# Sequence changes in a nanobody designed against a Planctomycetota quinol monooxygenase

The target was a quinol monooxygenase sequence from Planctomycetota, possibly a single domain of the protein.

Target sequence: MSEQALTVLARVKARAEKLQQVEKTLAGLIGPTRQEPGCITYTLHQSNDDPCVFVFVEVWRSQADLDEHLQKPYLQAFIAEAGELLAEPLDVTLWHEVQP

Starting nanobody (VHH): EVQLQASGGGFVQPGGSLRLSCAASGATSSYYTMGWFRQAPGKEREFVSAILNLGGITHYYADSVKGRFTISRDNSKNTVYLQMNSLRAEDTATYYCAWKRLGSGRGGYYYWGQGTQVTVSS

Here is the predicted structure of the unmutated complex.
Amino acid sequence: MSEQALTVLARVKARAEKLQQVEKTLAGLIGPTRQEPGCITYTLHQSNDDPCVFVFVEVWRSQADLDEHLQKPYLQAFIAEAGELLAEPLDVTLWHEVQP
Amino acid sequence: EVQLQASGGGFVQPGGSLRLSCAASGATSSYYTMGWFRQAPGKEREFVSAILNLGGITHYYADSVKGRFTISRDNSKNTVYLQMNSLRAEDTATYYCAWKRLGSGRGGYYYWGQGTQVTVSS
Repeated sequence: MSEQALTVLARVKARAEKLQQVEKTLAGLIGPTRQEPGCITYTLHQSNDDPCVFVFVEVWRSQADLDEHLQKPYLQAFIAEAGELLAEPLDVTLWHEVQP
Repeated sequence: EVQLQASGGGFVQPGGSLRLSCAASGATSSYYTMGWFRQAPGKEREFVSAILNLGGITHYYADSVKGRFTISRDNSKNTVYLQMNSLRAEDTATYYCAWKRLGSGRGGYYYWGQGTQVTVSS
């Protein structure tokens, strides 16, 4: 039995004055990411309580595929500018789906 | 086991400067957040500054310290530094070094160091 699929929750909190830019930047990651062979799910959600808070809900085929995603130029470009855009560090957690 | 040793706190007058350092051991991950939080008496712990490594390096600052504090890292020593300039009374707090694994396996939890006291008063 090889590597299990991974669920990733990536939480983003935009600086209030950068909200529009962050929305555009995050949405721009969706298309390229969904074209990656290892990407099973990649959806962006905005908090109902705080419009500056977003979460990506992601499912990746394997850890190796997630590692490859983290090396993509478009993701690295976002990571490089995140300090000017985000109020808090990008928060990334990994999960496994619990099967019944 | 990740262990964090913070130092460099002290007493300083308003407008002064201090440099905090935090040495980490057991913190072996390609992807991580490492930085500083602070807690003043009667207040909740709040984010101050951090370095994120997620394939590239990004520096983060809370709005209240941006422009006055600078975070840096010495990779050869697995140590982060927080240079605090133009200190104000509201910077008085216990400062905690923190480390969090990102991007693989176990995640979601900060490891915390012992606090180091920073007191800014006339």

Residues are numbered sequentially along each chain, without an antibody numbering scheme. The site on the target comprised a helical face from Gln63 to Glu84, a loop from Leu86 to Leu90, the strand from Asp91 to Leu94, and a separate loop bearing Arg15 and Glu17. All structures and outcomes described here were computed, and none was checked by experiment. Each step changed the nanobody and was compared with the parent sequence, the best design up to that point.

## Step 1: Lys100Asp/Gly105Trp

In CDR3, Lys100 formed a salt bridge with target Asp91, while Gly105 only grazed target Leu94. Replacing them with aspartate and tryptophan gave a design that ranked lower. Asp100 brought a like charge close to Asp91, and the tryptophan made little contact. Binder Tyr60 also lost its hydrogen bond to the target Leu90 backbone. Charge repulsion was the likeliest cause, although neither change was tried alone.

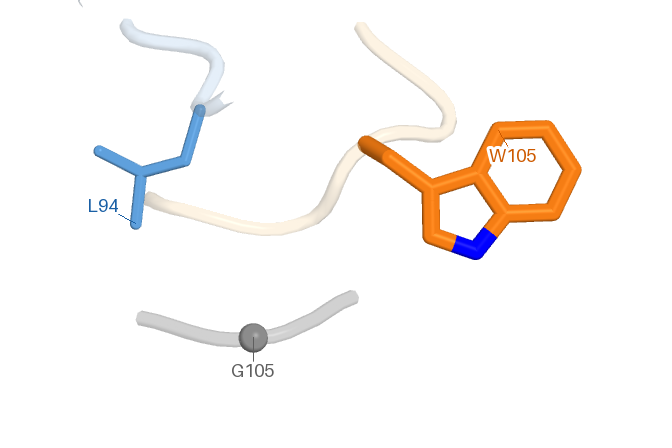
Gly105Trp near target Leu94, with the old binder laid onto the new pose, the old residue in gray, the new in orange and the target in blue. Throughout, dashed lines are the polar contacts of just the one model drawn; the text goes by what most predictions agree on, which may be fewer bonds.

## Step 2: Leu54Met/Gly103Ser

Leu54 of CDR2 lay against target Leu70 and Ile79 and made a backbone hydrogen bond to Gln76. The backbone of Gly103, in CDR3, bonded to target Gln63. The double change scored below the parent sequence. Both new residues kept these contacts, so the only clue was the loss of the bond between binder Tyr60 and the target Leu90 backbone.

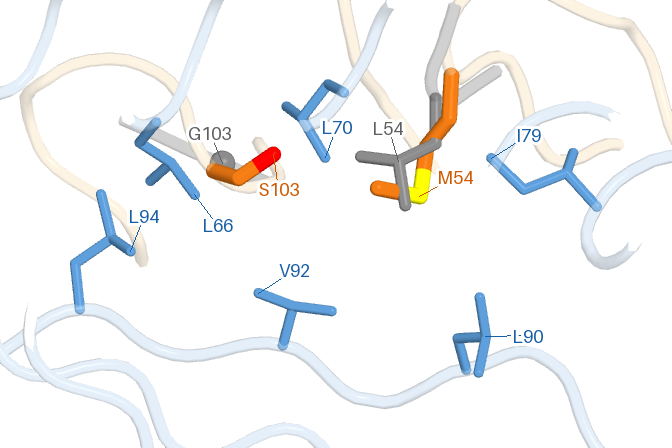
Leu54Met/Gly103Ser among target Leu66, Leu70, Ile79, Leu90, Val92 and Leu94.

## Step 3: Gly108Ser

Gly108 of CDR3, which just brushed target Thr93, became serine. The ranking was essentially unchanged, and the parent sequence was kept. Serine was equally peripheral, suggesting room for a small side chain but little for it to do.

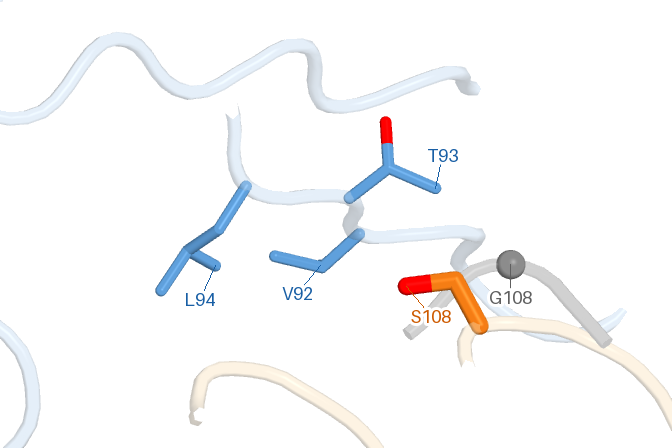
Gly108Ser beside target Val92, Thr93 and Leu94.

## Step 4: Thr33Tyr/Ile57Thr

Thr33 of CDR1 rested on target Pro89, whereas Ile57 of CDR2 had no lasting target contact. With tyrosine and threonine in their places, the design ranked lower. Tyr33 reached target Pro89 and Leu90 and hydrogen-bonded to the backbone of Leu90 and Asp91, while Thr57 stayed out of contact. The added interactions did not explain the decline, which could have come from either change.

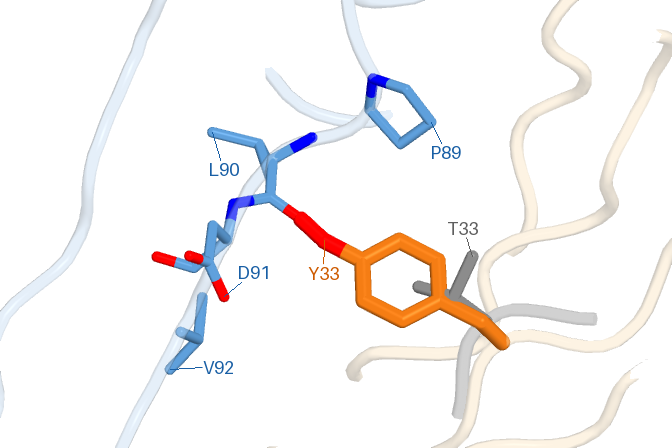
Thr33Tyr against target Pro89, Leu90, Asp91 and Val92.

## Step 5: Thr33Arg

The same threonine over target Pro89 was next replaced by arginine alone. This variant scored below the parent sequence. Arg33 kept the proline contact and bonded to the target Leu90 backbone, but binder Tyr60 lost its own bond there. The long side chain may have crowded this loop, merely trading one hydrogen bond for another.

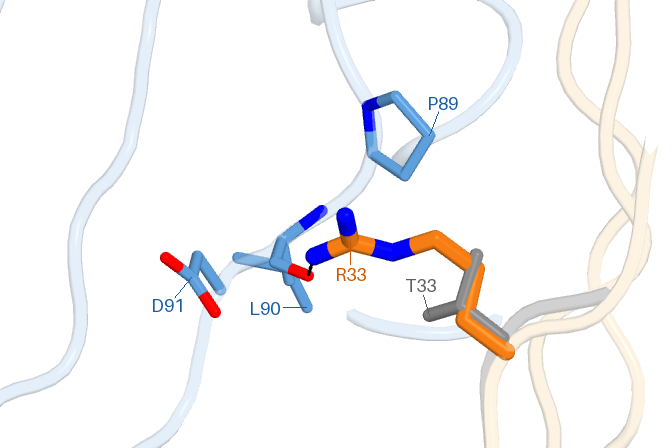
Thr33Arg beside target Pro89, Leu90 and Asp91.

## Step 6: Leu52Ala

Leu52 of CDR2, in contact with target Pro89 and Leu90, was shortened to alanine. The design ranked higher and became the parent sequence. Ala52 made no steady contact, but binder Leu54 moved from target Leu70 onto Leu90. Removing bulk probably let CDR2 settle differently, with a neighbouring leucine covering part of the vacated hydrophobic surface.

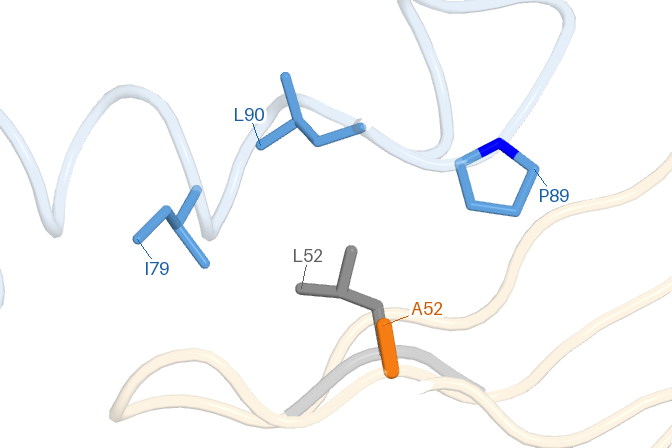
Leu52Ala near target Ile79, Pro89 and Leu90.

## Step 7: Ala50Trp

Ala50 of CDR2 sat at the very edge of contact with target Pro89. Tryptophan here scored far below the parent sequence. The new ring met Pro89, but binder Thr33 no longer did. Although aromatic rings often stack well on proline, the space around this one appeared to be too tight for another.

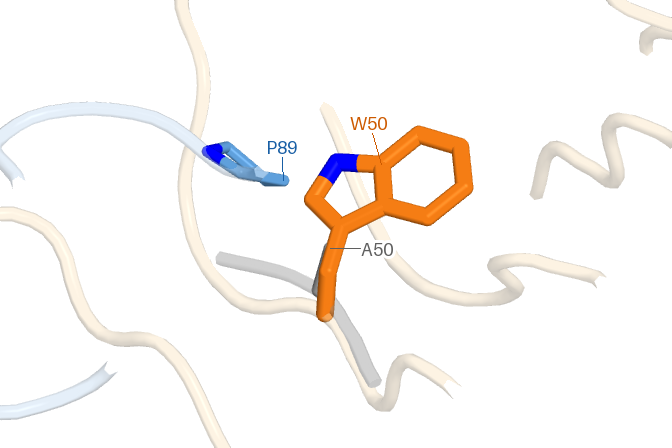
Ala50Trp against target Pro89.

## Step 8: Thr33Trp/Leu102Gly

Thr33 touched target Pro89, and Leu102 of CDR3 covered target Val92. Changing them to tryptophan and glycine left the design ranked far lower. The complex could not be modelled with confidence, so no new contacts could be assigned. Crowding at the proline, loss of a hydrophobic side chain, or both may have been responsible.

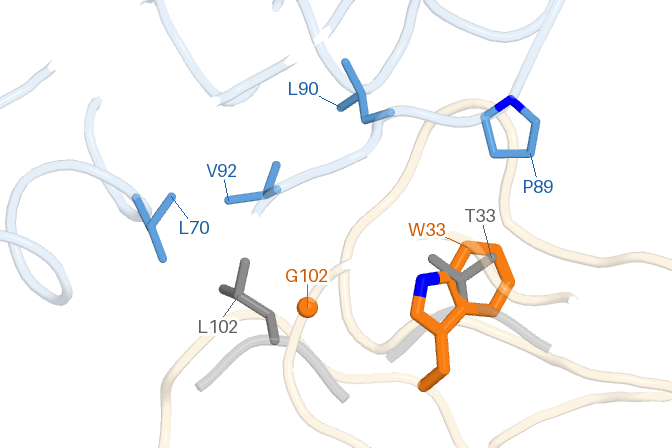
Thr33Trp/Leu102Gly with target Leu70, Pro89, Leu90 and Val92.

## Step 9: Ala50Phe/Gly56Tyr

Two small CDR2 residues became aromatic: Ala50, which skimmed target Pro89, and Gly56, which lightly touched target Gln76 and Ile79. The pair scored far below the parent sequence. Phe50 met Pro89 and Tyr56 met Gln76, but binder Thr58 left target Ala82 and binder Leu102 left target Val92. One or both rings probably forced the nanobody out of its close fit.

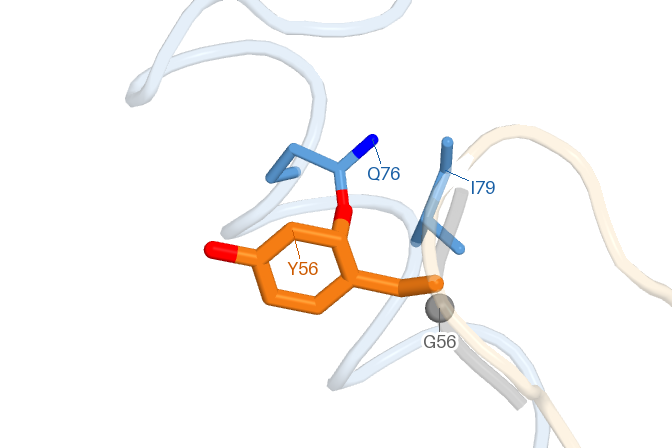
Gly56Tyr beside target Gln76 and Ile79.

## Step 10: Ala50Met/Leu54Met

Methionine replaced both Ala50, at the fringe of target Pro89, and Leu54, which now touched target Leu90 and bonded through its backbone to Gln76. The result ranked lower. Met54 kept those contacts and added target Val92, whose backbone also bonded to binder Gly103, but binder Leu102 lost its hold on that valine. Met50 took over Pro89 from binder Thr33. The new side chains seemed largely to displace existing contacts, though their separate effects were unresolved.

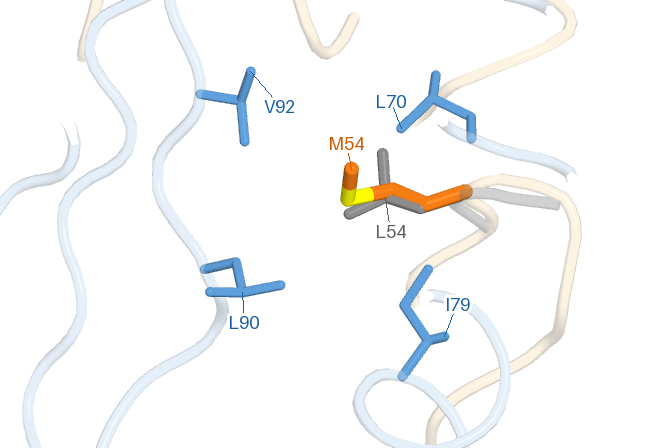
Leu54Met among target Leu70, Ile79, Leu90 and Val92.

## Step 11: Gly55Arg

Gly55 of CDR2, in faint contact with target Gln71 and Gln76, was changed to arginine. The design scored about level with the parent sequence, which was retained. Arg55 lay along target Leu70 and Gln71 and took over the backbone bond to Gln76 from binder Leu54. That leucine shifted from target Leu90 to Leu70 and Ile79, and binder Leu102 left target Val92. Gains and losses apparently cancelled.

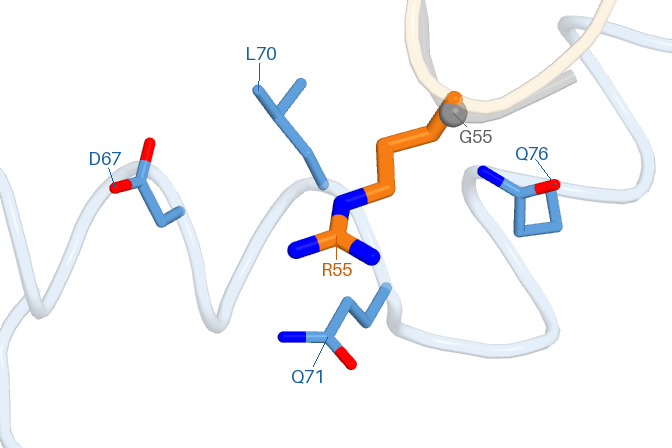
Gly55Arg near target Asp67, Leu70, Gln71 and Gln76.

## Step 12: Leu54Ser

Serine replaced Leu54, which touched target Leu90 and made the backbone bond to Gln76. This change ranked lower. Ser54 scarcely reached target Leu70 and Ile79, and binder Tyr31 lost contact with Leu70. New backbone bonds, from binder Gly55 to target Gln76 and binder Gly103 to target Val92, evidently did not compensate. A small polar residue probably left this hydrophobic patch poorly covered.

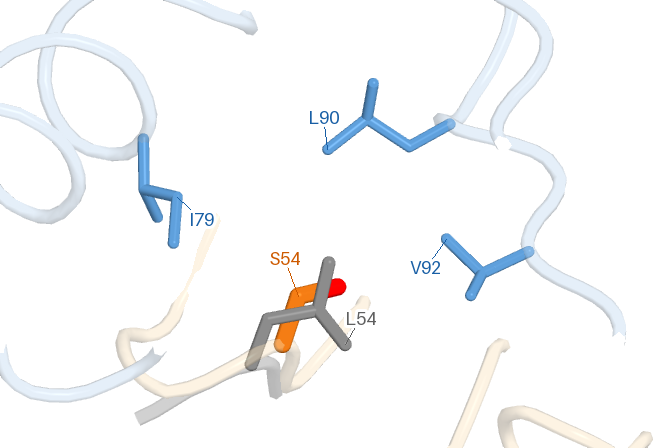
Leu54Ser near target Ile79, Leu90 and Val92.

## Step 13: Gly103Asn/Gly107Asp

Two CDR3 glycines became asparagine and aspartate. In the parent sequence, Gly103 now only grazed target Leu94, and Gly107 brushed target Thr93 and Trp95. The ranking hardly moved, and the changes were not kept. Asn103 remained marginal, Asp107 had no steady contact, and binder Leu54 slipped off target Leu90. Neither polar side chain seemed to find a partner.

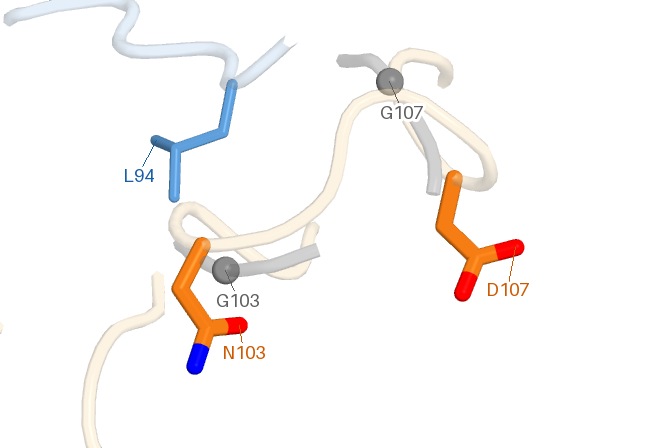
Gly103Asn/Gly107Asp near target Leu94.

## Step 14: Leu102Ile

Leu102, lying against target Val92, was exchanged for its isomer. The variant ranked alongside the parent sequence and did not replace it. Ile102 preserved the valine contact, while binder Leu54 moved from target Leu90 to Leu70 and Ile79. Hydrophobic character appeared to matter more here than the position of the branch.

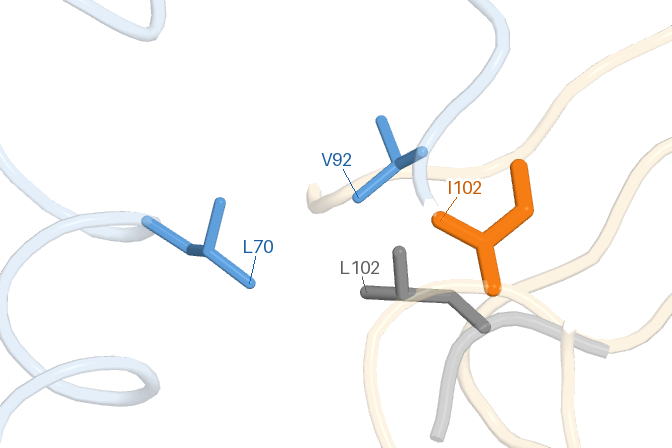
Leu102Ile with target Leu70 and Val92.

## Step 15: Gly55Leu

Leucine was placed at Gly55, which had only slight contact with target Gln71 and Gln76. It scored below the parent sequence. Leu55 touched target Leu70, Leu75, Gln76 and Ile79, but binder Tyr31 lost Leu70, and binder Leu54 lost both Leu90 and its bond to Gln76. Unlike Arg55, it did not replace that bond, which may explain why leucine fared worse.

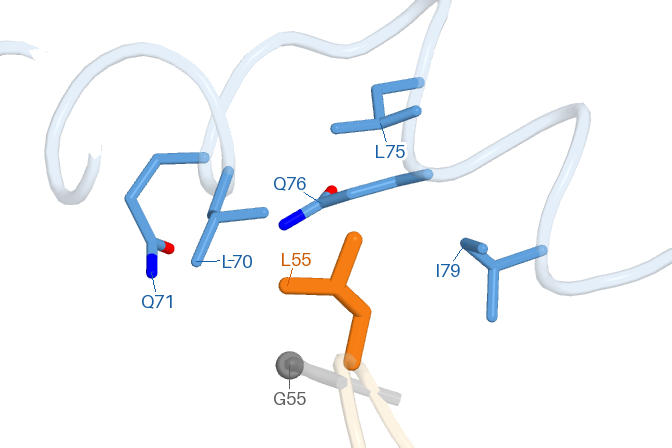
Gly55Leu among target Leu70, Gln71, Leu75, Gln76 and Ile79.

## Step 16: Leu102Met/Gly103Phe

Leu102, on target Val92, became methionine, and Gly103, at the edge of target Leu94, became phenylalanine. The design ranked higher and was carried forward as the parent sequence. Met102 spanned target Leu90 and Val92. Phe103 nestled against target Leu66, Leu70 and Val92, with a backbone bond to Gln63. Binder Tyr31 gained a hydrogen bond to target Gln71, and binder Leu54 moved from target Leu90 to Ile79. Together the new residues probably filled the hydrophobic surface between helix and strand, though neither could be credited alone.

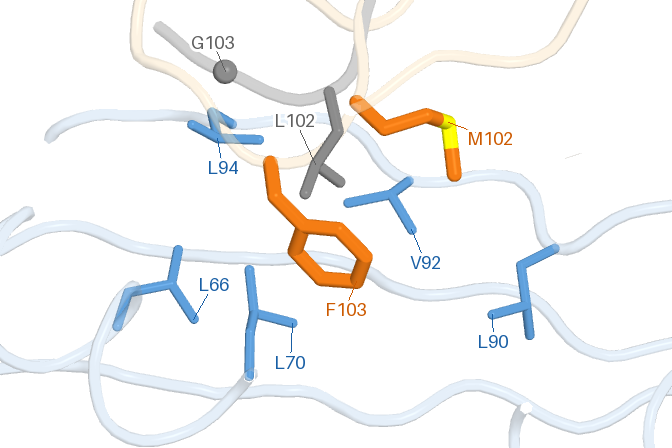
Leu102Met/Gly103Phe among target Leu66, Leu70, Leu90, Val92 and Leu94, with the old binder laid onto the new pose.

## Step 17: Thr33Glu/Tyr110Val

Thr33 rested on target Pro89, which Tyr110 of CDR3 touched only lightly. With glutamate and valine, the design scored far below the parent sequence. Glu33 still met the proline, but Val110 had no steady contact. Binder Phe47 lost target Glu88, binder Tyr31 switched its bond from target Gln71 to Asp67, and the bond to target Gln76 passed from binder Leu54 to Gly55. A carboxylate may have been unwelcome near target Glu88 and Asp91, but removing the tyrosine could also have contributed.

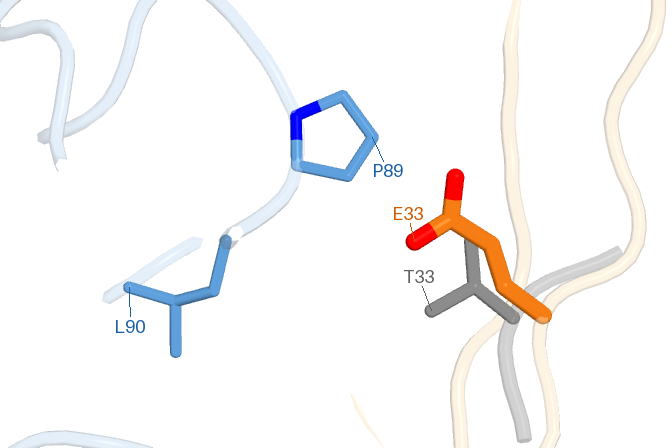
Thr33Glu beside target Pro89 and Leu90.

## Step 18: Thr58Trp

Thr58 of CDR2 hydrogen-bonded to the backbone of target Ile79 and sat against Ala82. Its replacement by tryptophan ranked far lower. The ring touched target Ile79 and Ala80, but the threonine's bond was gone, as were the backbone bonds from binder Leu54 and Gly56 to target Gln76 and from binder Tyr61 to target Arg15. The bulk probably pushed this side of the nanobody away from the helix.

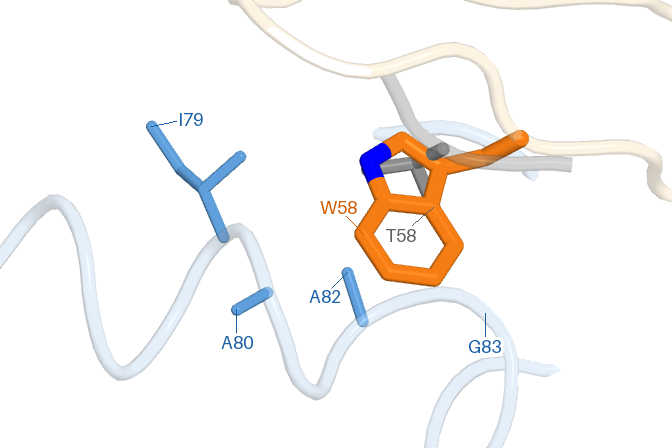
Thr58Trp against target Ile79, Ala80, Ala82 and Gly83.

## The resulting design

The best design came from step 16 and carried Leu52Ala/Leu102Met/Gly103Phe. It ranked far higher than the starting nanobody, and its interface was predicted with confidence.

Final sequence: EVQLQASGGGFVQPGGSLRLSCAASGATSSYYTMGWFRQAPGKEREFVSAIANLGGITHYYADSVKGRFTISRDNSKNTVYLQMNSLRAEDTATYYCAWKRMFSGRGGYYYWGQGTQVTVSS

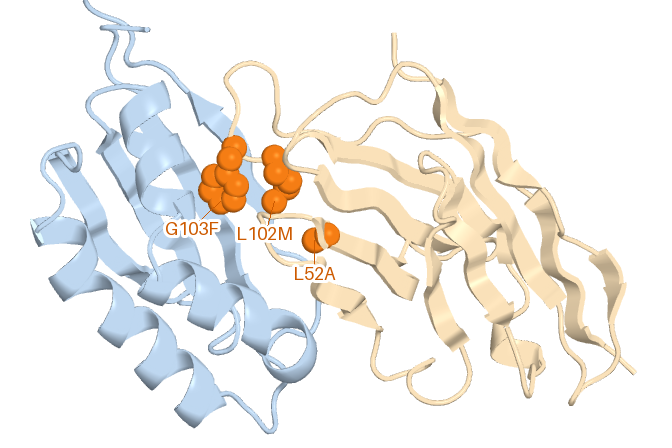
The whole final complex, with the target in pale blue, the binder in pale orange and the side chains that differ from the start as orange spheres.

## What the predictions favored

The predictions favored hydrophobic cover for target Leu66, Leu70, Ile79, Leu90 and Val92. The binder supplied it with Tyr31, Leu54 and, in CDR3, methionine at 102 paired with phenylalanine at 103. Around target Pro89, binder Phe47 and Tyr60 already provided aromatic contact, and the best design had small residues beside them: Thr33, Ala50 and Ala52.

Polar contacts framed this core. Binder Lys100 paired with target Asp91, and framework Asp63 and Lys66, which were never varied, paired with target Arg15 and Glu84. Binder Thr58 offered a compact hydroxyl to the target Ile79 backbone, while the backbone of binder Leu54 and Gly56 held target Gln76.

The clearest things to avoid were arginine at binder position 33, tryptophan at 50 or 58, serine at 54 and leucine at 55. Every design with a larger residue at 33 or 50 ranked lower, and paired changes also argued, less firmly, against an acid at 100 or a ring at 56. Added contacts often failed to help when they displaced existing ones, so the predictions favored bulk where hydrophobic surface lay open and small side chains where the fit was already close.